# Shaping a minibinder around a tryptophan in a plastocyanin-like protein

A tryptophan marks the binding site on this target, a plastocyanin-like domain-containing protein from Penicillium. It lies in a β-strand, near the strand that ends the chain shown. The binder is an 80-residue miniprotein. Every structure and binding outcome here is a computed prediction, and none comes from an assay.

Target sequence: MQLTSILPIVLAGLATARPAALQTQTITDDIIWSVSNFTVGCSQGGCVYKYDIVGRENAMTPKFHTHCTGITGNKTACDDKNITTIISPAANPDWNVDVTHTWKSQLSDNSLATWFQHGAKNVTVLDHNPIRFVMKPTQEYGIA

Starting binder: QKLTELHLVFYFRPPPDTDKLKKFFDEMFKLRKEFRQEAKKAKSKKEIEKLLKKYEKKFEELIDKYDMHGFRFEFIYTLQ

The binder's first strand pairs with the target's terminal strand, through backbone hydrogen bonds from binder residues 8, 10 and 12 to target Ala144, Gly142 and Glu140. The binder's first helix lies against target Met60, Leu107, Asp109 and Trp115. Each variant is built on the best design so far and compared with it.

## The loop and the scaffold

The first variant changes binder Pro14 to Ile, in the loop after the first strand, where the proline rests against target Glu140. Computed binding stays about level. The pose shifts and the isoleucine reaches target Ile31 as well, but the extra contact brings no clear benefit, so the proline stays.

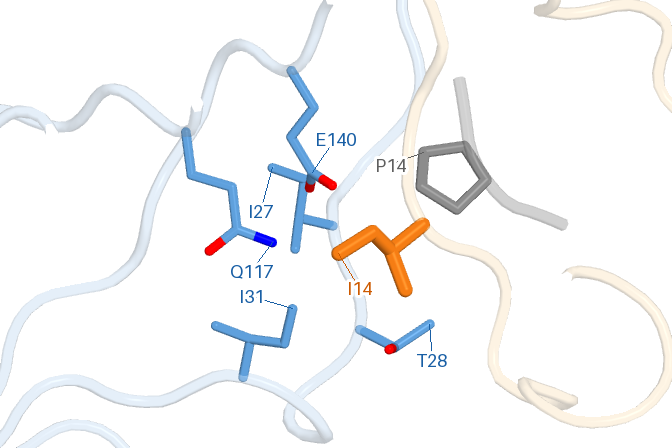
Pro14 to Ile near target Ile31 and Glu140, with the old side chain gray, the new one orange and target residues blue. Here and below, any dashes link polar atoms that lie close in one sampled model; the text counts only contacts that most of the models share.

The next variant combines Leu52 to Phe, in the binder's second helix, with Phe75 to Tyr, in its second strand. Neither original residue steadily touches the target. Computed binding goes down sharply, and no reliable complex emerges. The larger side chains may disturb the binder's own fold, though neither can be blamed individually. Both are dropped.

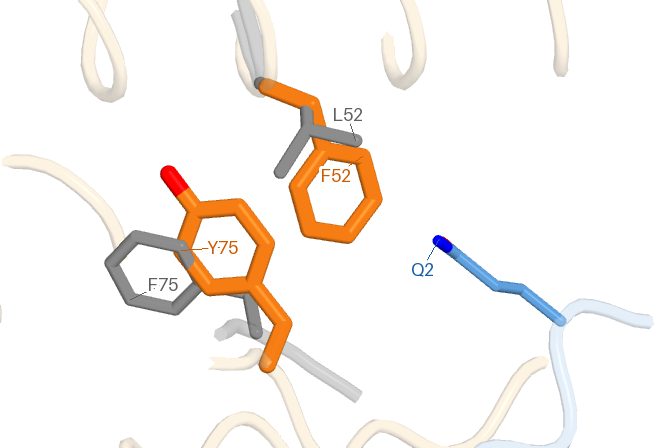
Leu52 to Phe and Phe75 to Tyr, laid onto the earlier pose, with target Gln2.

## The paired strand

Binder Phe10 sits against target Trp115, Tyr141, Gly142 and Ile143. With Phe10 to Ile, the design is predicted to bind far more weakly, and its placement becomes uncertain. Glycine has no side chain, so Gly142 leaves room for a flat ring beside Trp115. A shorter, branched isoleucine probably covers that surface poorly.

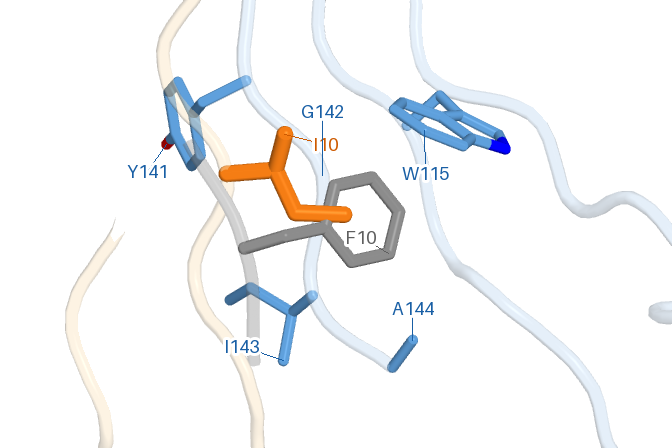
Phe10 to Ile beside target Trp115, Tyr141, Gly142 and Ile143.

Next comes binder Tyr11 to Asn, replacing a ring that leans on target Tyr141. The predicted effect is strongly negative. Asn11 touches target Leu22 and Tyr141 and hydrogen-bonds to the Glu140 backbone. In the shifted pose, binder Phe12 loses its own backbone bond to Glu140, while His7 and Pro14 lose contacts. The new amide may be competing with the strand pairing.

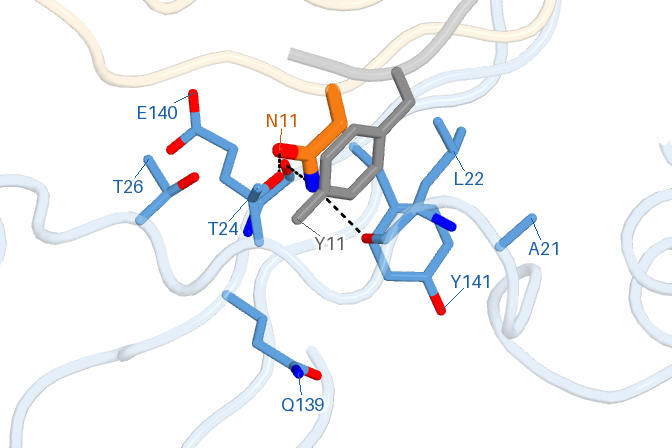
Tyr11 to Asn near target Leu22, Glu140 and Tyr141.

Binder Phe10 to Tyr adds a hydroxyl to the ring lying by target Trp115 and Gly142. This variant is predicted to bind much worse, with no dependable pose. The tip of the ring may point somewhere that offers a hydroxyl neither room nor a hydrogen-bond partner.

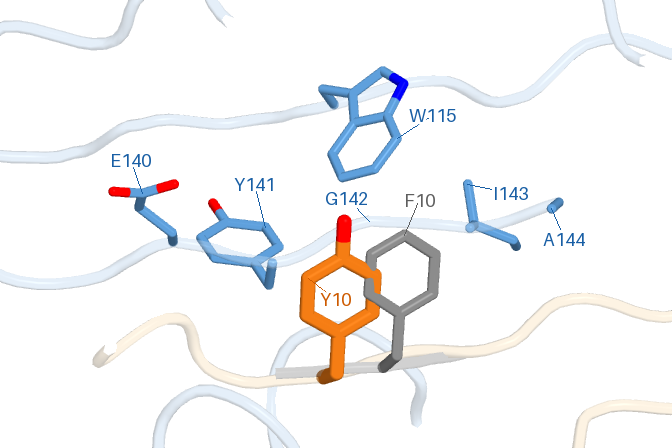
Phe10 to Tyr, laid onto the earlier pose, with target Trp115, Gly142 and Ile143.

Two binder mutations then come together: Phe12 to Asp, at a residue touching target Trp115 and Glu140, and Leu21 to Ile, at a helix residue touching target Met60. Computed binding falls steeply, and the complex cannot be placed with confidence. Aspartate could repel Glu140, and isoleucine suits a helix less well than leucine, but their effects cannot be separated. The starting design remains the best so far.

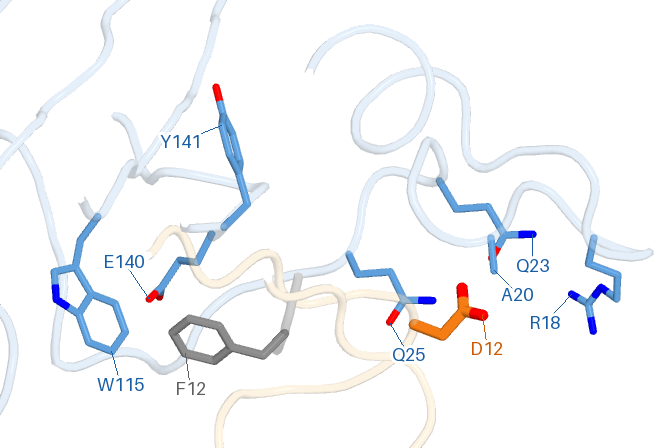
Phe12 to Asp, laid onto the earlier pose, near target Trp115 and Glu140.

Binder Tyr11 to Ser puts a small polar group in place of the ring against target Tyr141. The variant is predicted to bind more tightly and becomes the best design so far. Ser11 still touches Tyr141. As the pose adjusts, binder Pro14 reaches target Gln139 and binder Lys22 reaches Met60, while His7 leaves Ile143. Serine may let the strands settle together without the competing bond that asparagine makes.

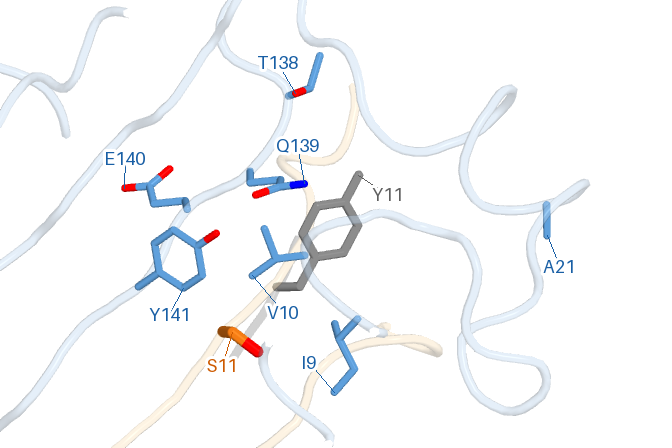
Tyr11 to Ser near target Gln139, Glu140 and Tyr141.

With Ser11 in place, binder Phe10 touches target Trp115, Tyr141 and Gly142. Changing Phe10 to Trp makes computed binding go up, and the mutation is carried forward. The indole keeps those contacts and the backbone bond to Gly142, and extends to Ile143 and Ala144. The pose shifts, with binder His7 regaining Ile143, Ser11 meeting target Val10, and Phe12 leaving Trp115. Taken with the isoleucine and tyrosine results, this suggests a surface that suits a broad aromatic face with no projecting hydroxyl.

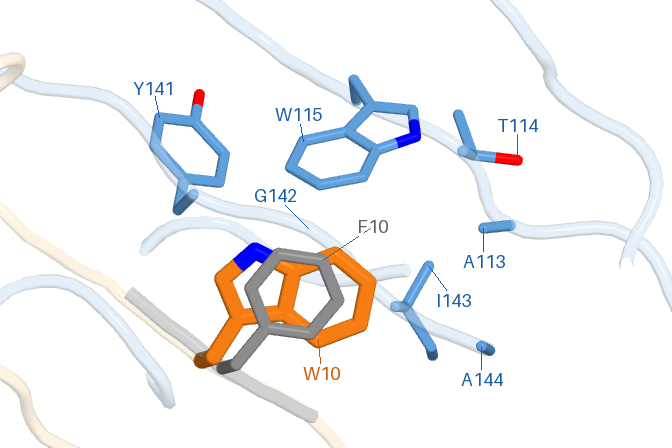
Phe10 to Trp against target Trp115, Tyr141, Gly142, Ile143 and Ala144.

The following variant pairs binder Trp10 to Tyr, at that same surface, with Phe12 to His, beside target Glu140. The predicted effect is large and negative, leaving no trustworthy pose. Tyrosine at position 10 has already fared badly alone and could explain this, so little is learned about histidine. Trp10 and Phe12 stay.

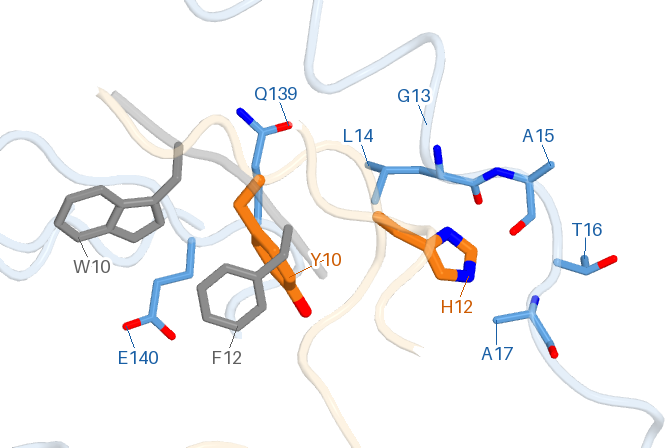
Trp10 to Tyr and Phe12 to His, laid onto the earlier pose, with target Gln139 and Glu140.

## The helix and the target's chain end

On the binder's first helix, Phe29 lies against target Leu107 and Trp115. Changing Phe29 to Leu sends computed binding far down. Leucine keeps Leu107 and touches Asp109, but no longer reaches Trp115. In the altered pose, binder Asp26 gains a hydrogen bond to target Ser108, while Pro14 loses Thr138 and Gln139 and Ser11 loses Val10. The ring's reach to Trp115 probably helps hold the whole binder in position, so it is retained.

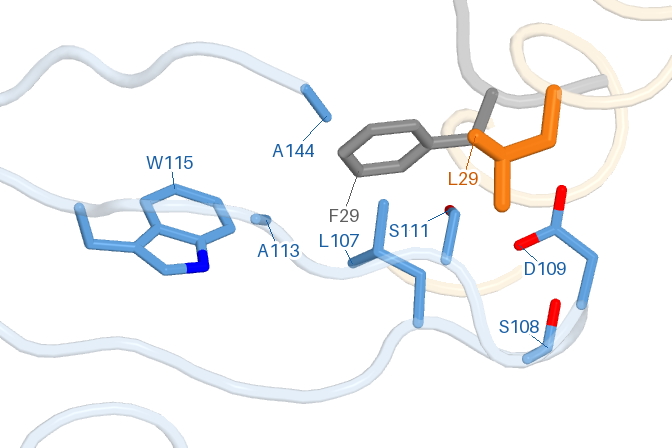
Phe29 to Leu among target Leu107, Asp109 and Trp115.

Binder Leu8 makes a backbone hydrogen bond with Ala144, the last target residue. Leu8 to Lys is predicted to bind far worse, and the model finds no convincing pose. The contacts do not explain this, since lysine has the same backbone. The leucine side chain may support the binder's own core, where a charge would be costly.

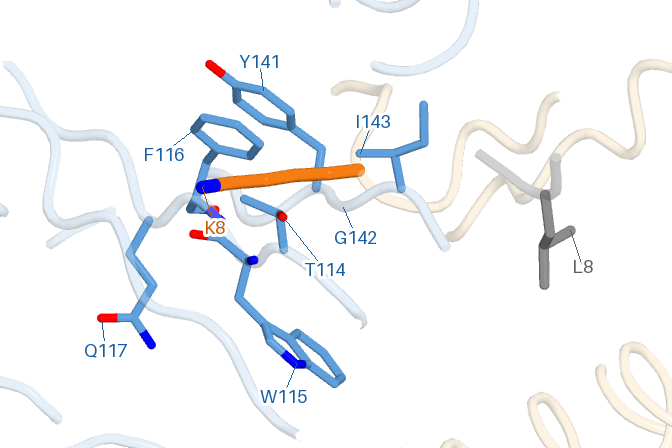
Leu8 to Lys, laid onto the earlier pose, with target Trp115, Gly142 and Ile143.

Binder Arg32 forms a salt bridge with target Asp109, hydrogen-bonds to Ser111 and the Ala144 backbone, and touches Leu107 and Ala144. With Arg32 to Tyr, the predicted effect is roughly neutral. Tyrosine keeps only the Ala144 interactions. The pose moves, and binder Phe12 gains a backbone hydrogen bond to target Gln139 while Ser11 loses Val10. The salt bridge appears dispensable here, perhaps because binder Arg36 also pairs with Asp109. With no gain, Arg32 stays.

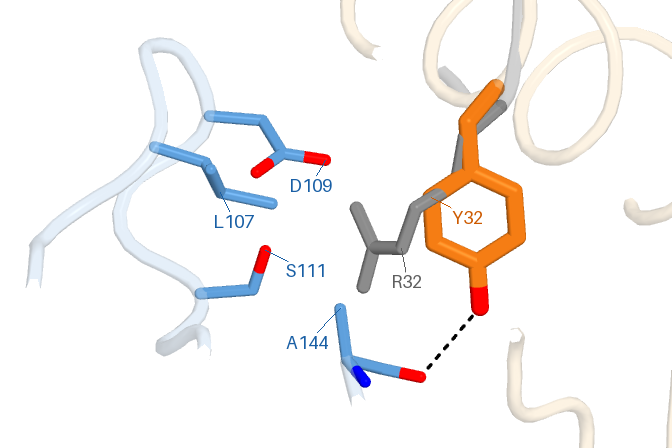
Arg32 to Tyr near target Leu107, Asp109, Ser111 and Ala144.

## The loop and its neighbors

Binder Pro14 now touches target Thr138, Gln139 and Glu140, and binder Lys22 touches target Met60. A variant combining Pro14 to Ile with Lys22 to Ala is predicted to bind better, and both mutations are kept. Ile14 adds contacts with Gln117 and Pro137 and a backbone hydrogen bond with Thr138, while Ala22 still meets Met60. Binder Thr18 trades its contact with target Asn58 for a hydrogen bond to the Asp29 backbone, and Ser11 leaves Val10.

Unlike proline, isoleucine has a backbone NH, which may help extend the strand pairing, and alanine favors a helix. Yet Ile14 alone made no clear difference in the starting design. The gain could come from Ala22, from Ile14 in its new surroundings, or from both.

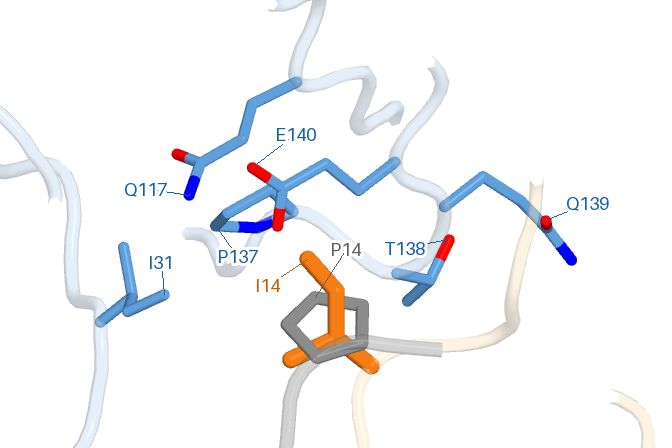
Pro14 to Ile beside target Gln117, Pro137, Thr138, Gln139 and Glu140.

Next, binder Phe12 to Arg is combined with Arg36 to Lys. Phe12 touches target Glu140 and pairs with its backbone, and Arg36 forms a salt bridge with target Asp109. Computed binding goes down. Arg12 gains a salt bridge with Glu140, but the shorter Lys36 only grazes Asp109, and the shifted pose costs Thr18 its bond to Asp29. Either mutation could be responsible, and neither is kept.

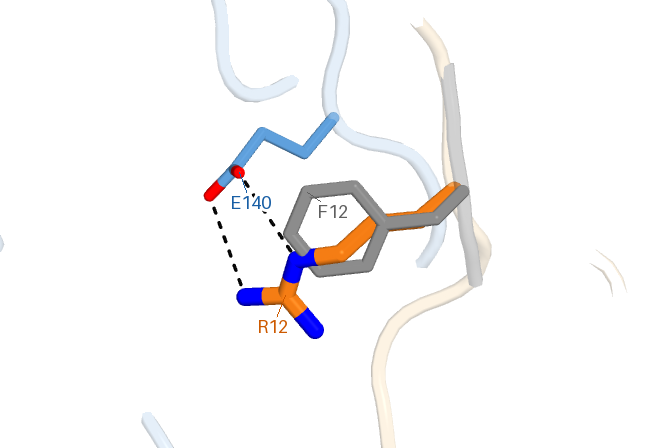
Phe12 to Arg beside target Glu140, with the old binder laid onto the new pose.

Binder Thr18 to Ile replaces the loop residue that hydrogen-bonds to the backbone of target Asp29. Computed binding is essentially unchanged. Ile18 instead rests against target Ile31 and Asn58, and binder Leu21 touches Met60. The new packing seems to offset the lost bond, and Thr18 stays.

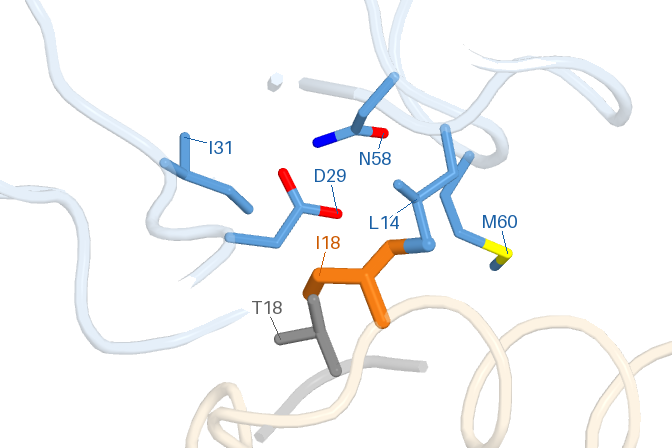
Thr18 to Ile near target Asp29, Ile31 and Asn58, with the old binder laid onto the new pose.

Binder Phe12 to Arg is also tried alone, replacing the ring against target Glu140. It is predicted to bind more weakly. Arg12 keeps the backbone pairing and adds both a salt bridge to Glu140 and a backbone hydrogen bond to Gln139. The pose shifts, bringing Leu21 against Met60 and again breaking the bond from Thr18 to Asp29. This mutation is therefore unfavorable even with Arg36 intact, perhaps because the ring steadies the binder's strand and loop in a way a flexible, charged side chain cannot.

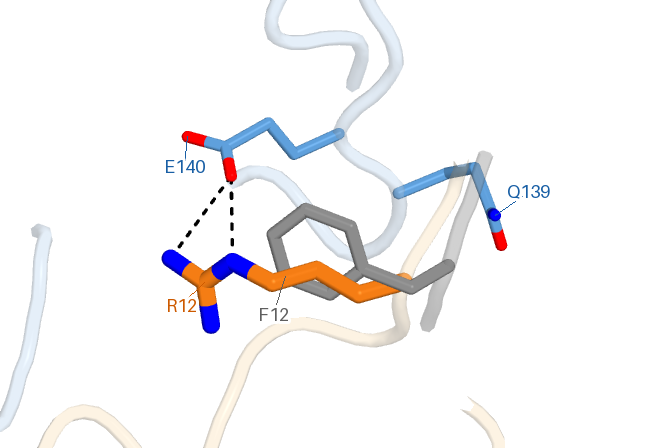
Phe12 to Arg beside target Gln139 and Glu140.

## The whole interface

The best design overall carries Phe10 to Trp, Tyr11 to Ser, Pro14 to Ile and Lys22 to Ala. It is predicted to bind far more tightly than the starting binder, with a confidently modelled interface.

Final binder: QKLTELHLVWSFRIPPDTDKLAKFFDEMFKLRKEFRQEAKKAKSKKEIEKLLKKYEKKFEELIDKYDMHGFRFEFIYTLQ

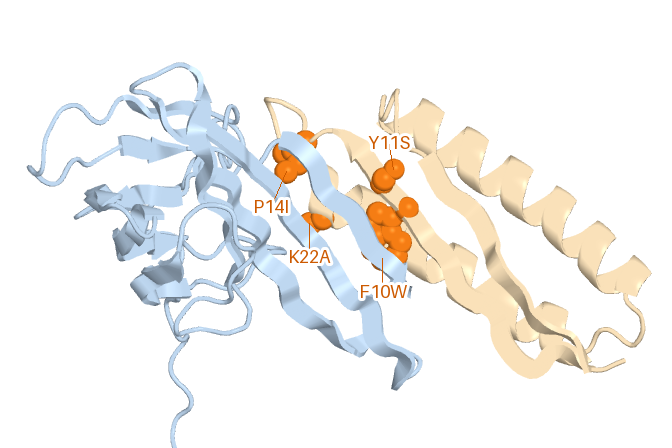
The final complex, with the target pale blue, the binder pale orange and the side chains that differ from the start as orange spheres.

The predictions favor a binder that pairs its backbone with the target's terminal strand, from Thr138 to Ala144, and surrounds target Trp115 with aromatic rings. Tryptophan is the best residue tried at binder position 10, joined by phenylalanines at 25 and 29 on the helix. Along the strand, they favor Leu8, a small Ser11 and Phe12, with Ile14 and Ala22 supported as a pair. Basic helix residues face target Asp109, although position 32 also tolerates tyrosine, and position 18 accepts threonine or isoleucine.

The predictions argue against isoleucine or tyrosine at 10, asparagine at 11, leucine at 29, and the joint enlargement of scaffold residues 52 and 75. They also disfavor lysine at 8 and arginine at 12, even though the latter forms a new salt bridge.